Researcher: The target is an RNA polymerase subunit H/Rpb5 C-terminal domain-containing protein from unclassified Candidatus Micrarchaeota: MRKEPPLMHDVVPKHELLTPEEKEKLFGELKLAPANLPKIYSSDPALTLFGIKANLGDVIKITRVESTCTALHYRIVIE

The starting design is a 94-residue minibinder: GDAEIERIVERAIKAYEAGKGIGVVSVPRDGEERLGIYFDHANYSAILFLDDVDSFDELEALHRSDAERMAKHNDWSQAEVDAAVDRFVSALSQ

The two are predicted to dock like this:
């Protein structure tokens, strides 16, 4: 049974590190330029929450589950 | 101080229940947990740690500093930064 302190809201969307294959697919198939992605610091505490150790240039997929849909966002790791 | 931090937490819980894109989170580090406020303003999100501040004014300043830093990387205008900070402040001023 997991502890459920009231201070641990389910508010931070899932963060995942893309594999090299997923990253290639993202930039190739979706025609997104890396420079045009919103940024995220490698030290961002959300990455710590999800156990991600990211390097400069890695891409983070953020999955927000809403009542009617799932929204995907991508950010490129800086600094 | 501690009383003001407790009020910040209470207001963040109310903002979370109202669906304002804000909530209270605990981030584990080295066997301890750091309490923070998560917020999400479209293309910008962050966790601001409460052990770094002693007042609501300091929390607002921390948010603005973080937003301004990120704006340099995302080519945001000052108006976009101001709007993000205002939304955060408004959500926690209820």
């Amino acid at each position: 049974m997991r502890k459920e302190p009231p201070l641990m809201h389910d508010v931070v969307p899932k963060h995942e590190l893309l594999t090299p294959e997923e990253k290639e697919k993202l930039f190739g198939e979706l025609k997104l330029a890396p420079a045009n992605l919103p940024k995220i610091y490698s030290s961002d505490p959300a990455l710590t929450l999800f156990g991600i150790k990211a390097n400069l240039g890695d891409v983070i997929k953020i999955t927000r589950v809403e009542s009617t849909c799932t929204a995907l966002h991508y950010r490129i790791v800086i600094e | 101080g501690d009383a003001e931090i407790e009020r910040i937490v209470e207001r963040a819980i109310k903002a979370y229940e109202a669906g304002k894109g804000i909530g209270v989170v605990s981030v584990p580090r080295d066997g301890e947990e750091r309490l923070g406020i998560y917020f999400d303003h479209a293309n910008y999100s962050a966790i601001l740690f409460l052990d770094d501040v002693d007042s609501f004014d300091e929390l607002e300043a921390l948010h603005r500093s973080d937003a301004e830093r990120m704006a340099k990387h995302n080519d945001w205008s000052q108006a976009e930064v101001d709007a993000a900070v205002d939304r955060f402040v408004s959500a926690l001023s209820q």

Where do they meet?

Modeller: The binder's first helix and sheet lie against the target's Leu7 to Pro13, Pro45, Thr48 and Leu49. The sheet also reaches target Arg64 and Arg75, while the second helix covers target Lys39 and Tyr41. All structures and binding effects here are computed, not measured.

Researcher: The first trial is G23L/Y38V/I47V/M70V. Binder Gly23 grazes target Val11, Tyr38 lies against Val11 to Pro13 and hydrogen-bonds to Arg64, Ile47 touches Pro45, and Met70 touches Lys39 and Tyr41. Verdict?

Modeller: Strongly detrimental, by prediction. No reliable bound arrangement emerges. Three contacting side chains shrink, which may leave gaps, but no single swap can be blamed.

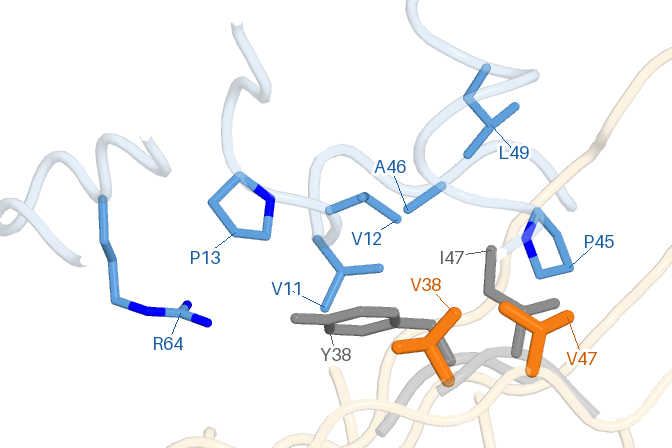
Y38V/I47V on the earlier pose near target Val11 to Pro13 and Pro45, with old side chains gray, new ones orange and target residues blue. Only one of the repeated predictions is pictured each time, with dashes for its possible hydrogen bonds; the discussion ignores those that don't recur across predictions.

Researcher: Binder Tyr16, in the first helix, rests on target Val11, and Val24, in the first strand, on Leu7. Any binding penalty from Y16K/V24Q?

Modeller: Yes, a predicted penalty, and the binder's placement becomes uncertain. Charged and polar replacements probably suit those nonpolar partners poorly.

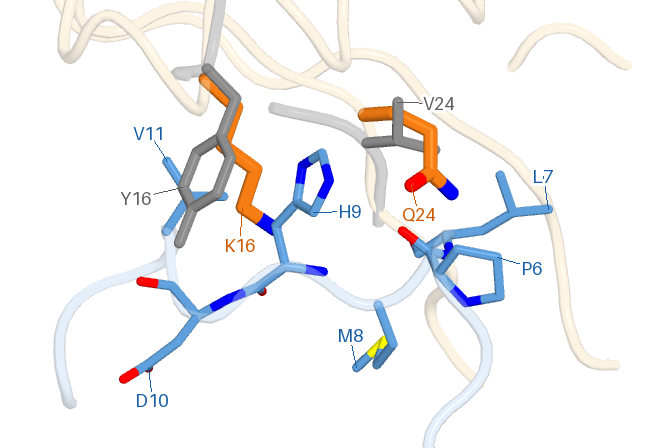
Y16K/V24Q on the earlier pose, beside target Pro6 to Val11.

Researcher: Binder Gly23, Val25 and Tyr44 only brush the target, at Val11, the Leu7 to Val12 stretch and Arg75 respectively, while Met70 meets Lys39 and Tyr41. Is G23N/V25Y/Y44F/M70R deleterious?

Modeller: Yes, severely so in the prediction, with no trustworthy pose. Larger residues might crowd the first strand, or binder Arg70 might repel target Lys39.

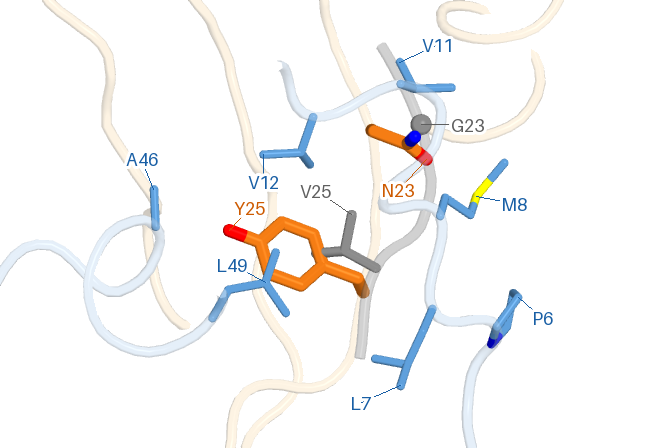
G23N/V25Y near target Leu7, Met8, Val11 and Val12.

Researcher: Binder Glu6 and Val9, in the first helix, have no lasting target contact. How's binding affected by E6D/V9I?

Modeller: Positively, the model says. Binder Asp6 and Asp2 form salt bridges with target Arg2, Ile9 and Ile5 press against it, and Leu35 meets target Pro5. Securing the target's N-terminal tail seems to outweigh losing binder Tyr38's hydrogen bond to Arg64. This becomes the current lead.

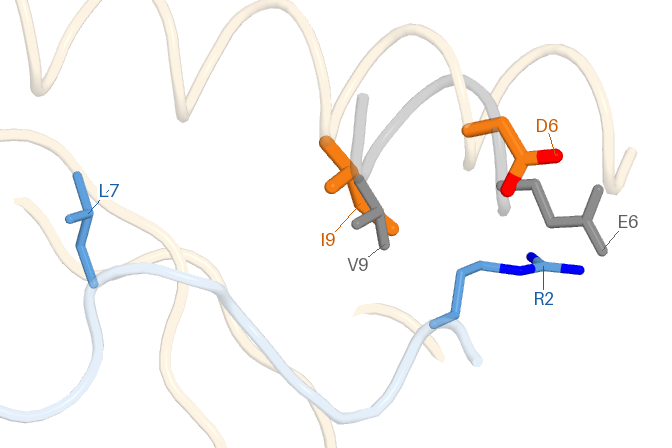
E6D/V9I with target Arg2 and Leu7.

Researcher: Binder Asp40, in the second strand, forms a salt bridge with target Arg64. Does D40R strengthen binding?

Modeller: Yes, predicted binding strengthens, and the swap is kept. Binder Arg40 lies against target Arg64 despite their like charges. Arginines can stack, but the contacts don't really explain the gain.

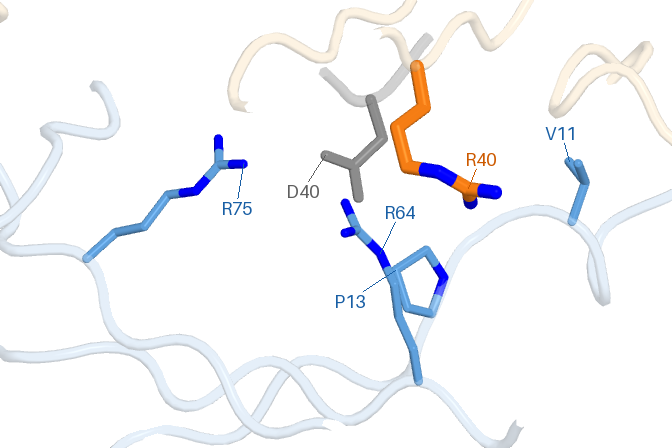
D40R near target Arg64 and Arg75.

Researcher: Binder Ile13, in the first helix, touches target Pro6 and Met8. Verdict on I13V?

Modeller: Neutral in the model, so the current lead stays. Valine keeps both contacts and is apparently large enough, though binder Ile9 loses touch with target Pro5.

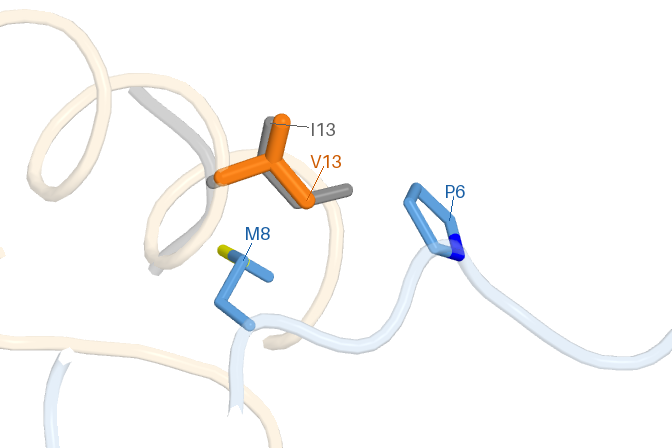
I13V beside target Pro6 and Met8.

Researcher: Binder Tyr16 now touches target Met8, Asp10 and Val11, hydrogen-bonding to Asp10. Tyr38 covers Val11 to Pro13, Phe49 meets Pro45, and Arg69 leans on and hydrogen-bonds to Tyr41. Any penalty from Y16W/Y38M/F49Y/R69L?

Modeller: Yes, a heavy predicted penalty, with no dependable complex. Losing the groups behind two hydrogen bonds while reshaping the aromatic contacts may be too much.

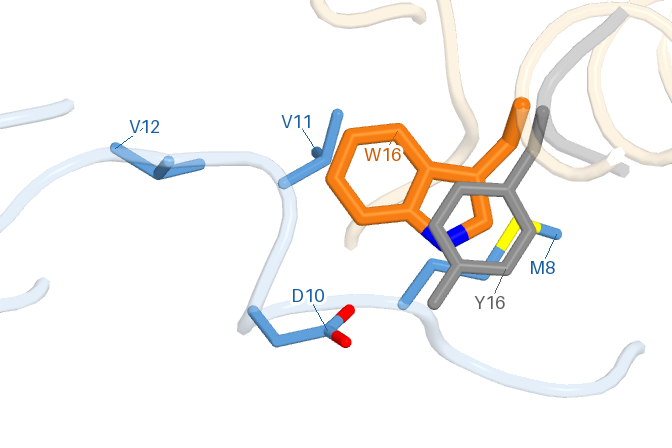
Y16W on the earlier pose, near target Met8, Asp10 and Val11.

Researcher: Is Y38H/F49Q deleterious? These binder sheet residues cover target Val11 to Pro13, and Pro45, respectively.

Modeller: Yes, the model finds it highly deleterious. His38 keeps both target valines but loses Pro13, and Gln49 hardly reaches Pro45. New contacts elsewhere, including binder Arg40's salt bridge with target Glu66, don't compensate. Those prolines probably prefer broad, less polar rings.

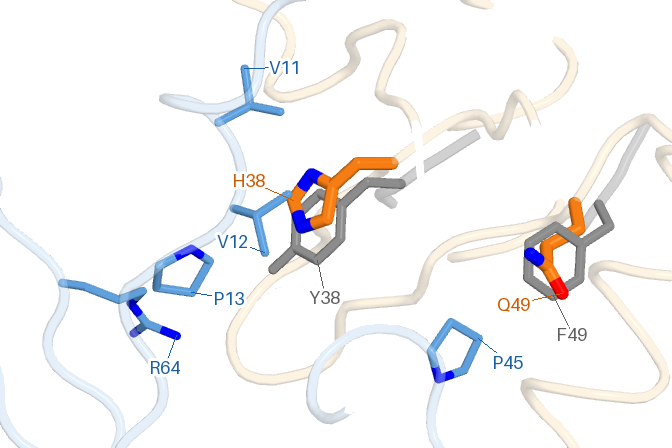
Y38H/F49Q with target Val11 to Pro13 and Pro45.

Researcher: Binder His63, in the second helix, makes no steady contact with the target. How's binding affected by H63L?

Modeller: Predicted binding improves, so this is the current lead. Leu63 also stays off the target, but binder Ser45 regains a hydrogen bond to target Arg75. The effect is presumably indirect, perhaps through a steadier fold.

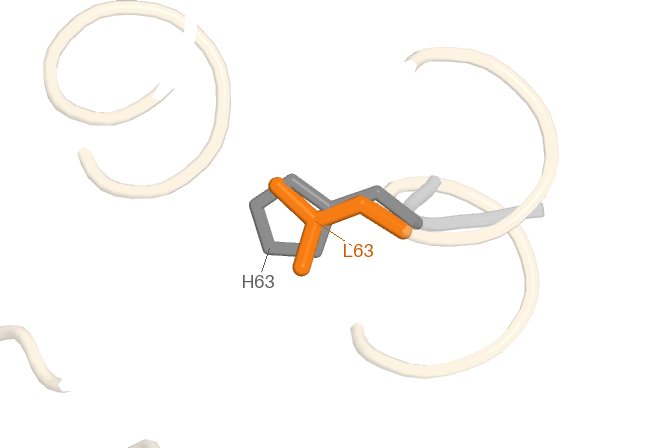
H63L, with no target residue close enough to draw.

Researcher: Binder Ser26, in the first strand, touches target Leu7, and its backbone hydrogen-bonds to His9. Does S26A strengthen binding?

Modeller: No, computed binding stays about the same, and serine remains. Alanine keeps both interactions, suggesting the hydroxyl adds little.

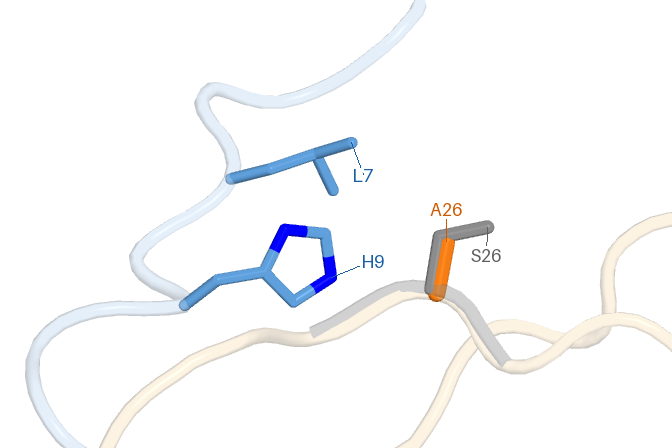
S26A beside target Leu7 and His9.

Researcher: Binder Arg69, in the second helix, rests against target Tyr41 and hydrogen-bonds to it. Verdict on R69H?

Modeller: Predicted neutral, and not adopted. Histidine only skims the target's ring, so that hydrogen bond looks dispensable.

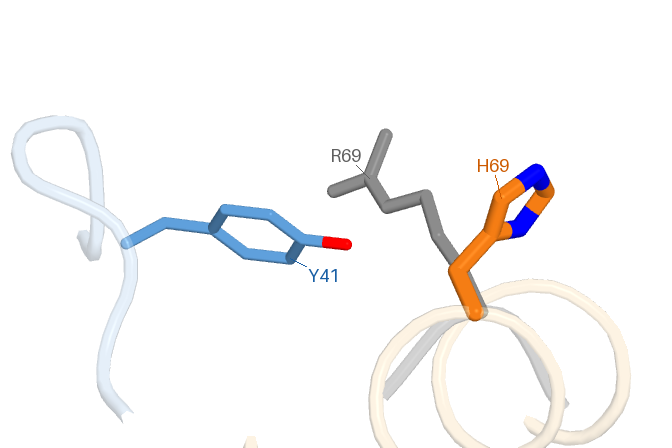
R69H beside target Tyr41.

Researcher: Binder Val25 now contacts target His9, and Tyr38 still covers Val11 to Pro13. Any penalty from V25Q/Y38L?

Modeller: Yes, a large one is predicted, and no convincing pose is found. Losing the ring is a recurring suspect, though glutamine may also fit badly.

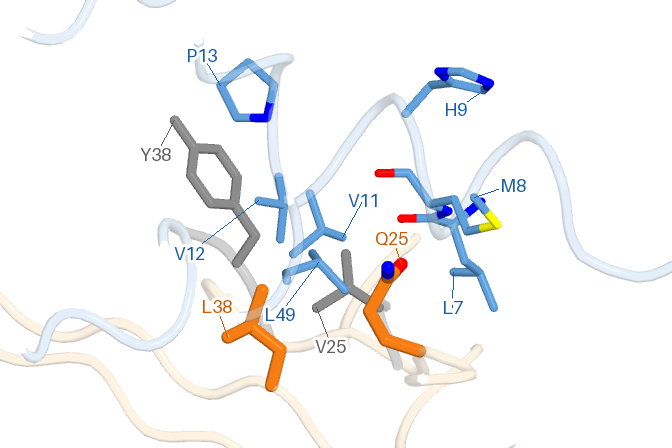
V25Q/Y38L near target His9 and Val11 to Pro13.

Researcher: Binder Gly21, in a loop, grazes target Val11. Is G21F deleterious alongside V25A, at that His9 contact?

Modeller: No, the pair is modelled as neutral, and the current lead stands. Phe21 finds no steady partner, and Ala25 just brushes target Val11 and Val12. Binder Val24, Ser26 and Ser45 lose contacts, perhaps offset by Asn43 meeting target Pro38.

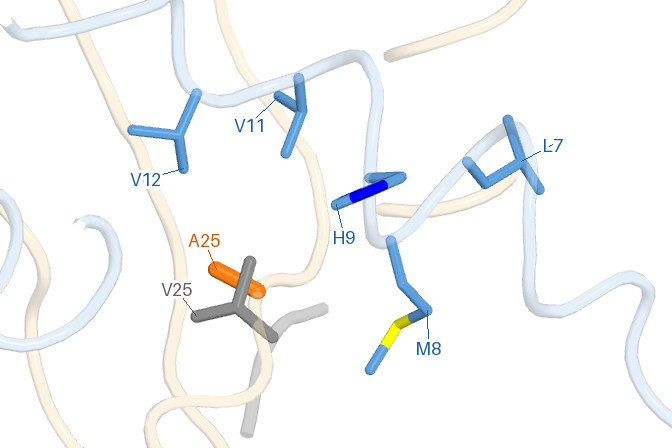
V25A near target His9, Val11 and Val12.

Researcher: Back to binder Ile13, against target Pro6 and Met8. How's binding affected by I13Y?

Modeller: Negatively, by prediction. Tyrosine contacts target His9 instead, binder Tyr16 loses target Asp10, and binder Val24 loses its backbone hydrogen bond with Met8. The bulky ring probably displaces the tail.

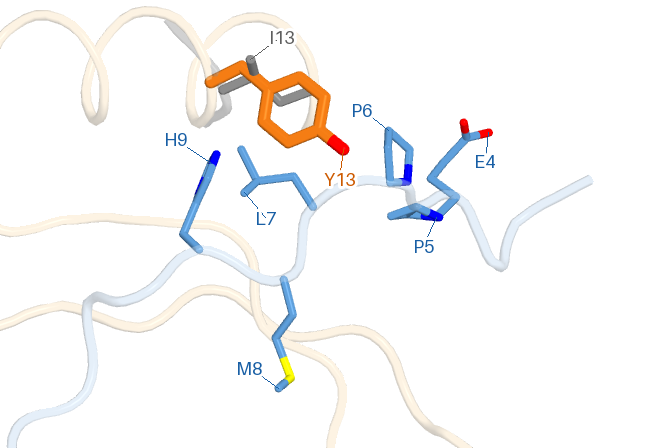
I13Y beside target Glu4 to His9.

Researcher: Does I13V, at that same contact, strengthen binding now that the binder carries Leu63?

Modeller: No, expected binding again holds level, so isoleucine stays. Valine touches only target Met8 this time, but seems compact enough to avoid crowding.

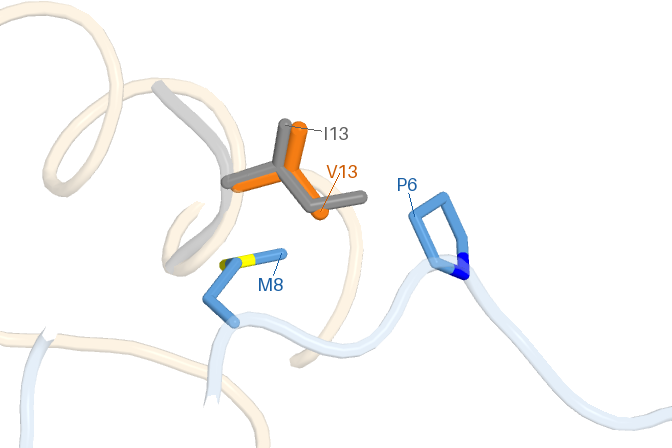
I13V with target Pro6 and Met8.

Researcher: Binder Leu35, in the second strand, sits against target Pro5. Verdict on L35V?

Modeller: Detrimental in the model. Valine still touches Pro5, but binder Tyr16 no longer rests against target Asp10. The shorter side chain may let the tail shift.

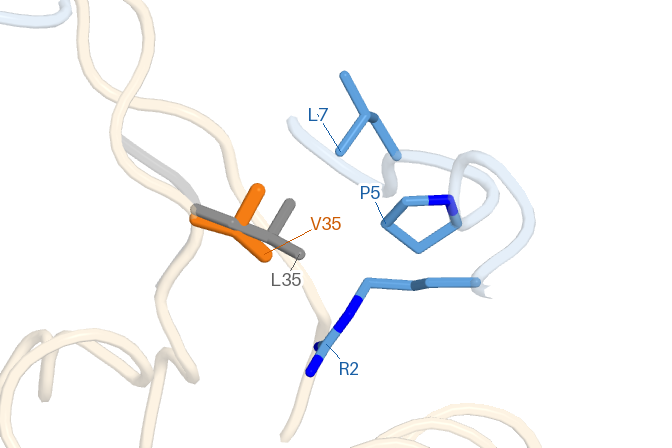
L35V near target Arg2, Pro5 and Leu7.

Researcher: Binder Ile9 touches target Pro5, and Arg69 holds Tyr41. Any penalty from I9D/R69M?

Modeller: Yes, a steep predicted penalty, with no credible placement. Since position 69 tolerates histidine, a charge against the target's proline is the likelier culprit, though neither swap is isolated.

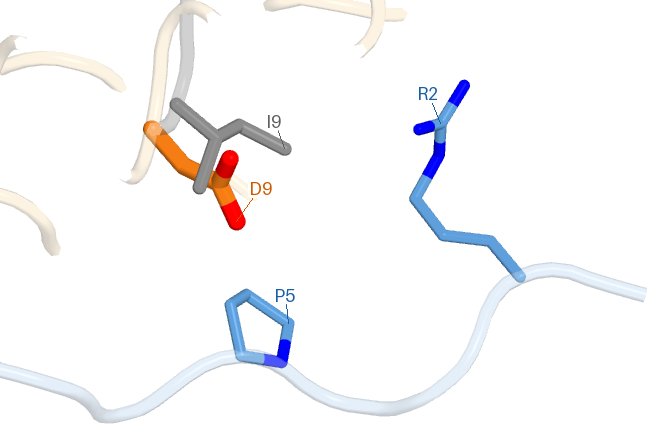
I9D on the earlier pose, near target Arg2 and Pro5.

Researcher: Binder Ile13 contacts target Pro6 and Met8, and Gly21 grazes Val11. Leu50, in a loop, and Arg87, in the third helix, have no steady target partners. Is I13V/G21A/L50Y/R87E deleterious?

Modeller: No, it's predicted to be advantageous and becomes the current lead. Val13 and Ala21 keep the old contacts, and Glu87 makes none. Binder Tyr50's backbone hydrogen-bonds to target Arg2, and binder Asp2 gains contacts with Met1 and Arg2, while Asp6 loses its salt bridge. A better-held tail may explain it. I13V alone is neutral, but the credit can't be assigned further.

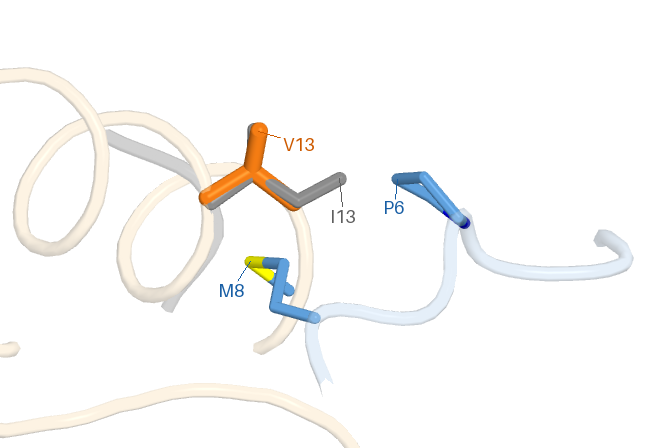
I13V against target Pro6 and Met8.

Researcher: Which design is best overall?

Modeller: That one, carrying E6D/V9I/I13V/G21A/D40R/L50Y/H63L/R87E. Its modelled interface is confident, and its predicted binding far exceeds the starting design's: GDAEIDRIIERAVKAYEAGKAIGVVSVPRDGEERLGIYFRHANYSAILFYDDVDSFDELEALLRSDAERMAKHNDWSQAEVDAAVDEFVSALSQ

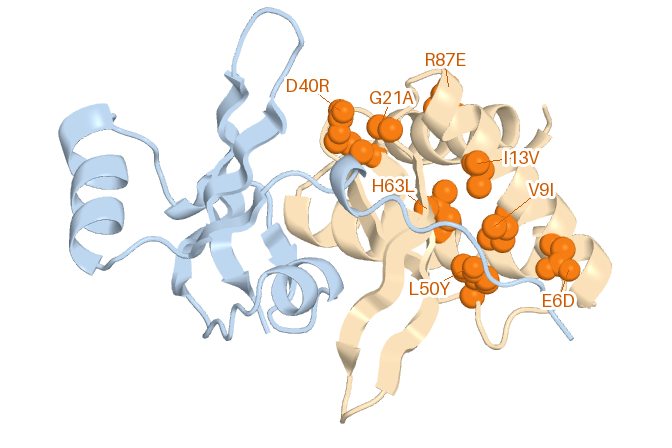
The final complex, with the target pale blue, the binder pale orange and changed side chains as orange spheres.

Researcher: What does this target want from a binder?

Modeller: The predictions favor holding its N-terminal tail. Binder Asp2, Asp54 and Glu10 offer negative charge to target Arg2 and Lys3. Ile9, valine or isoleucine at 13, and Leu35 supply nonpolar surface, while the backbones of Val24 and Ser26 bond to target Met8 and His9.

They also favor keeping the binder's aromatic Tyr16, Tyr38 and Phe49 against target Val11, Pro13 and Pro45, though these are only ever swapped alongside other residues. Binder Met70, His73 and Asn74 cover the target's Lys39 and Tyr41 patch. Arginine beats aspartate at binder position 40 and leucine beats histidine at 63, while 26 and 69 allow some change. Avoid a bulky ring at 13, shortening Leu35 and, more tentatively, polar swaps at 9, 24 or 49.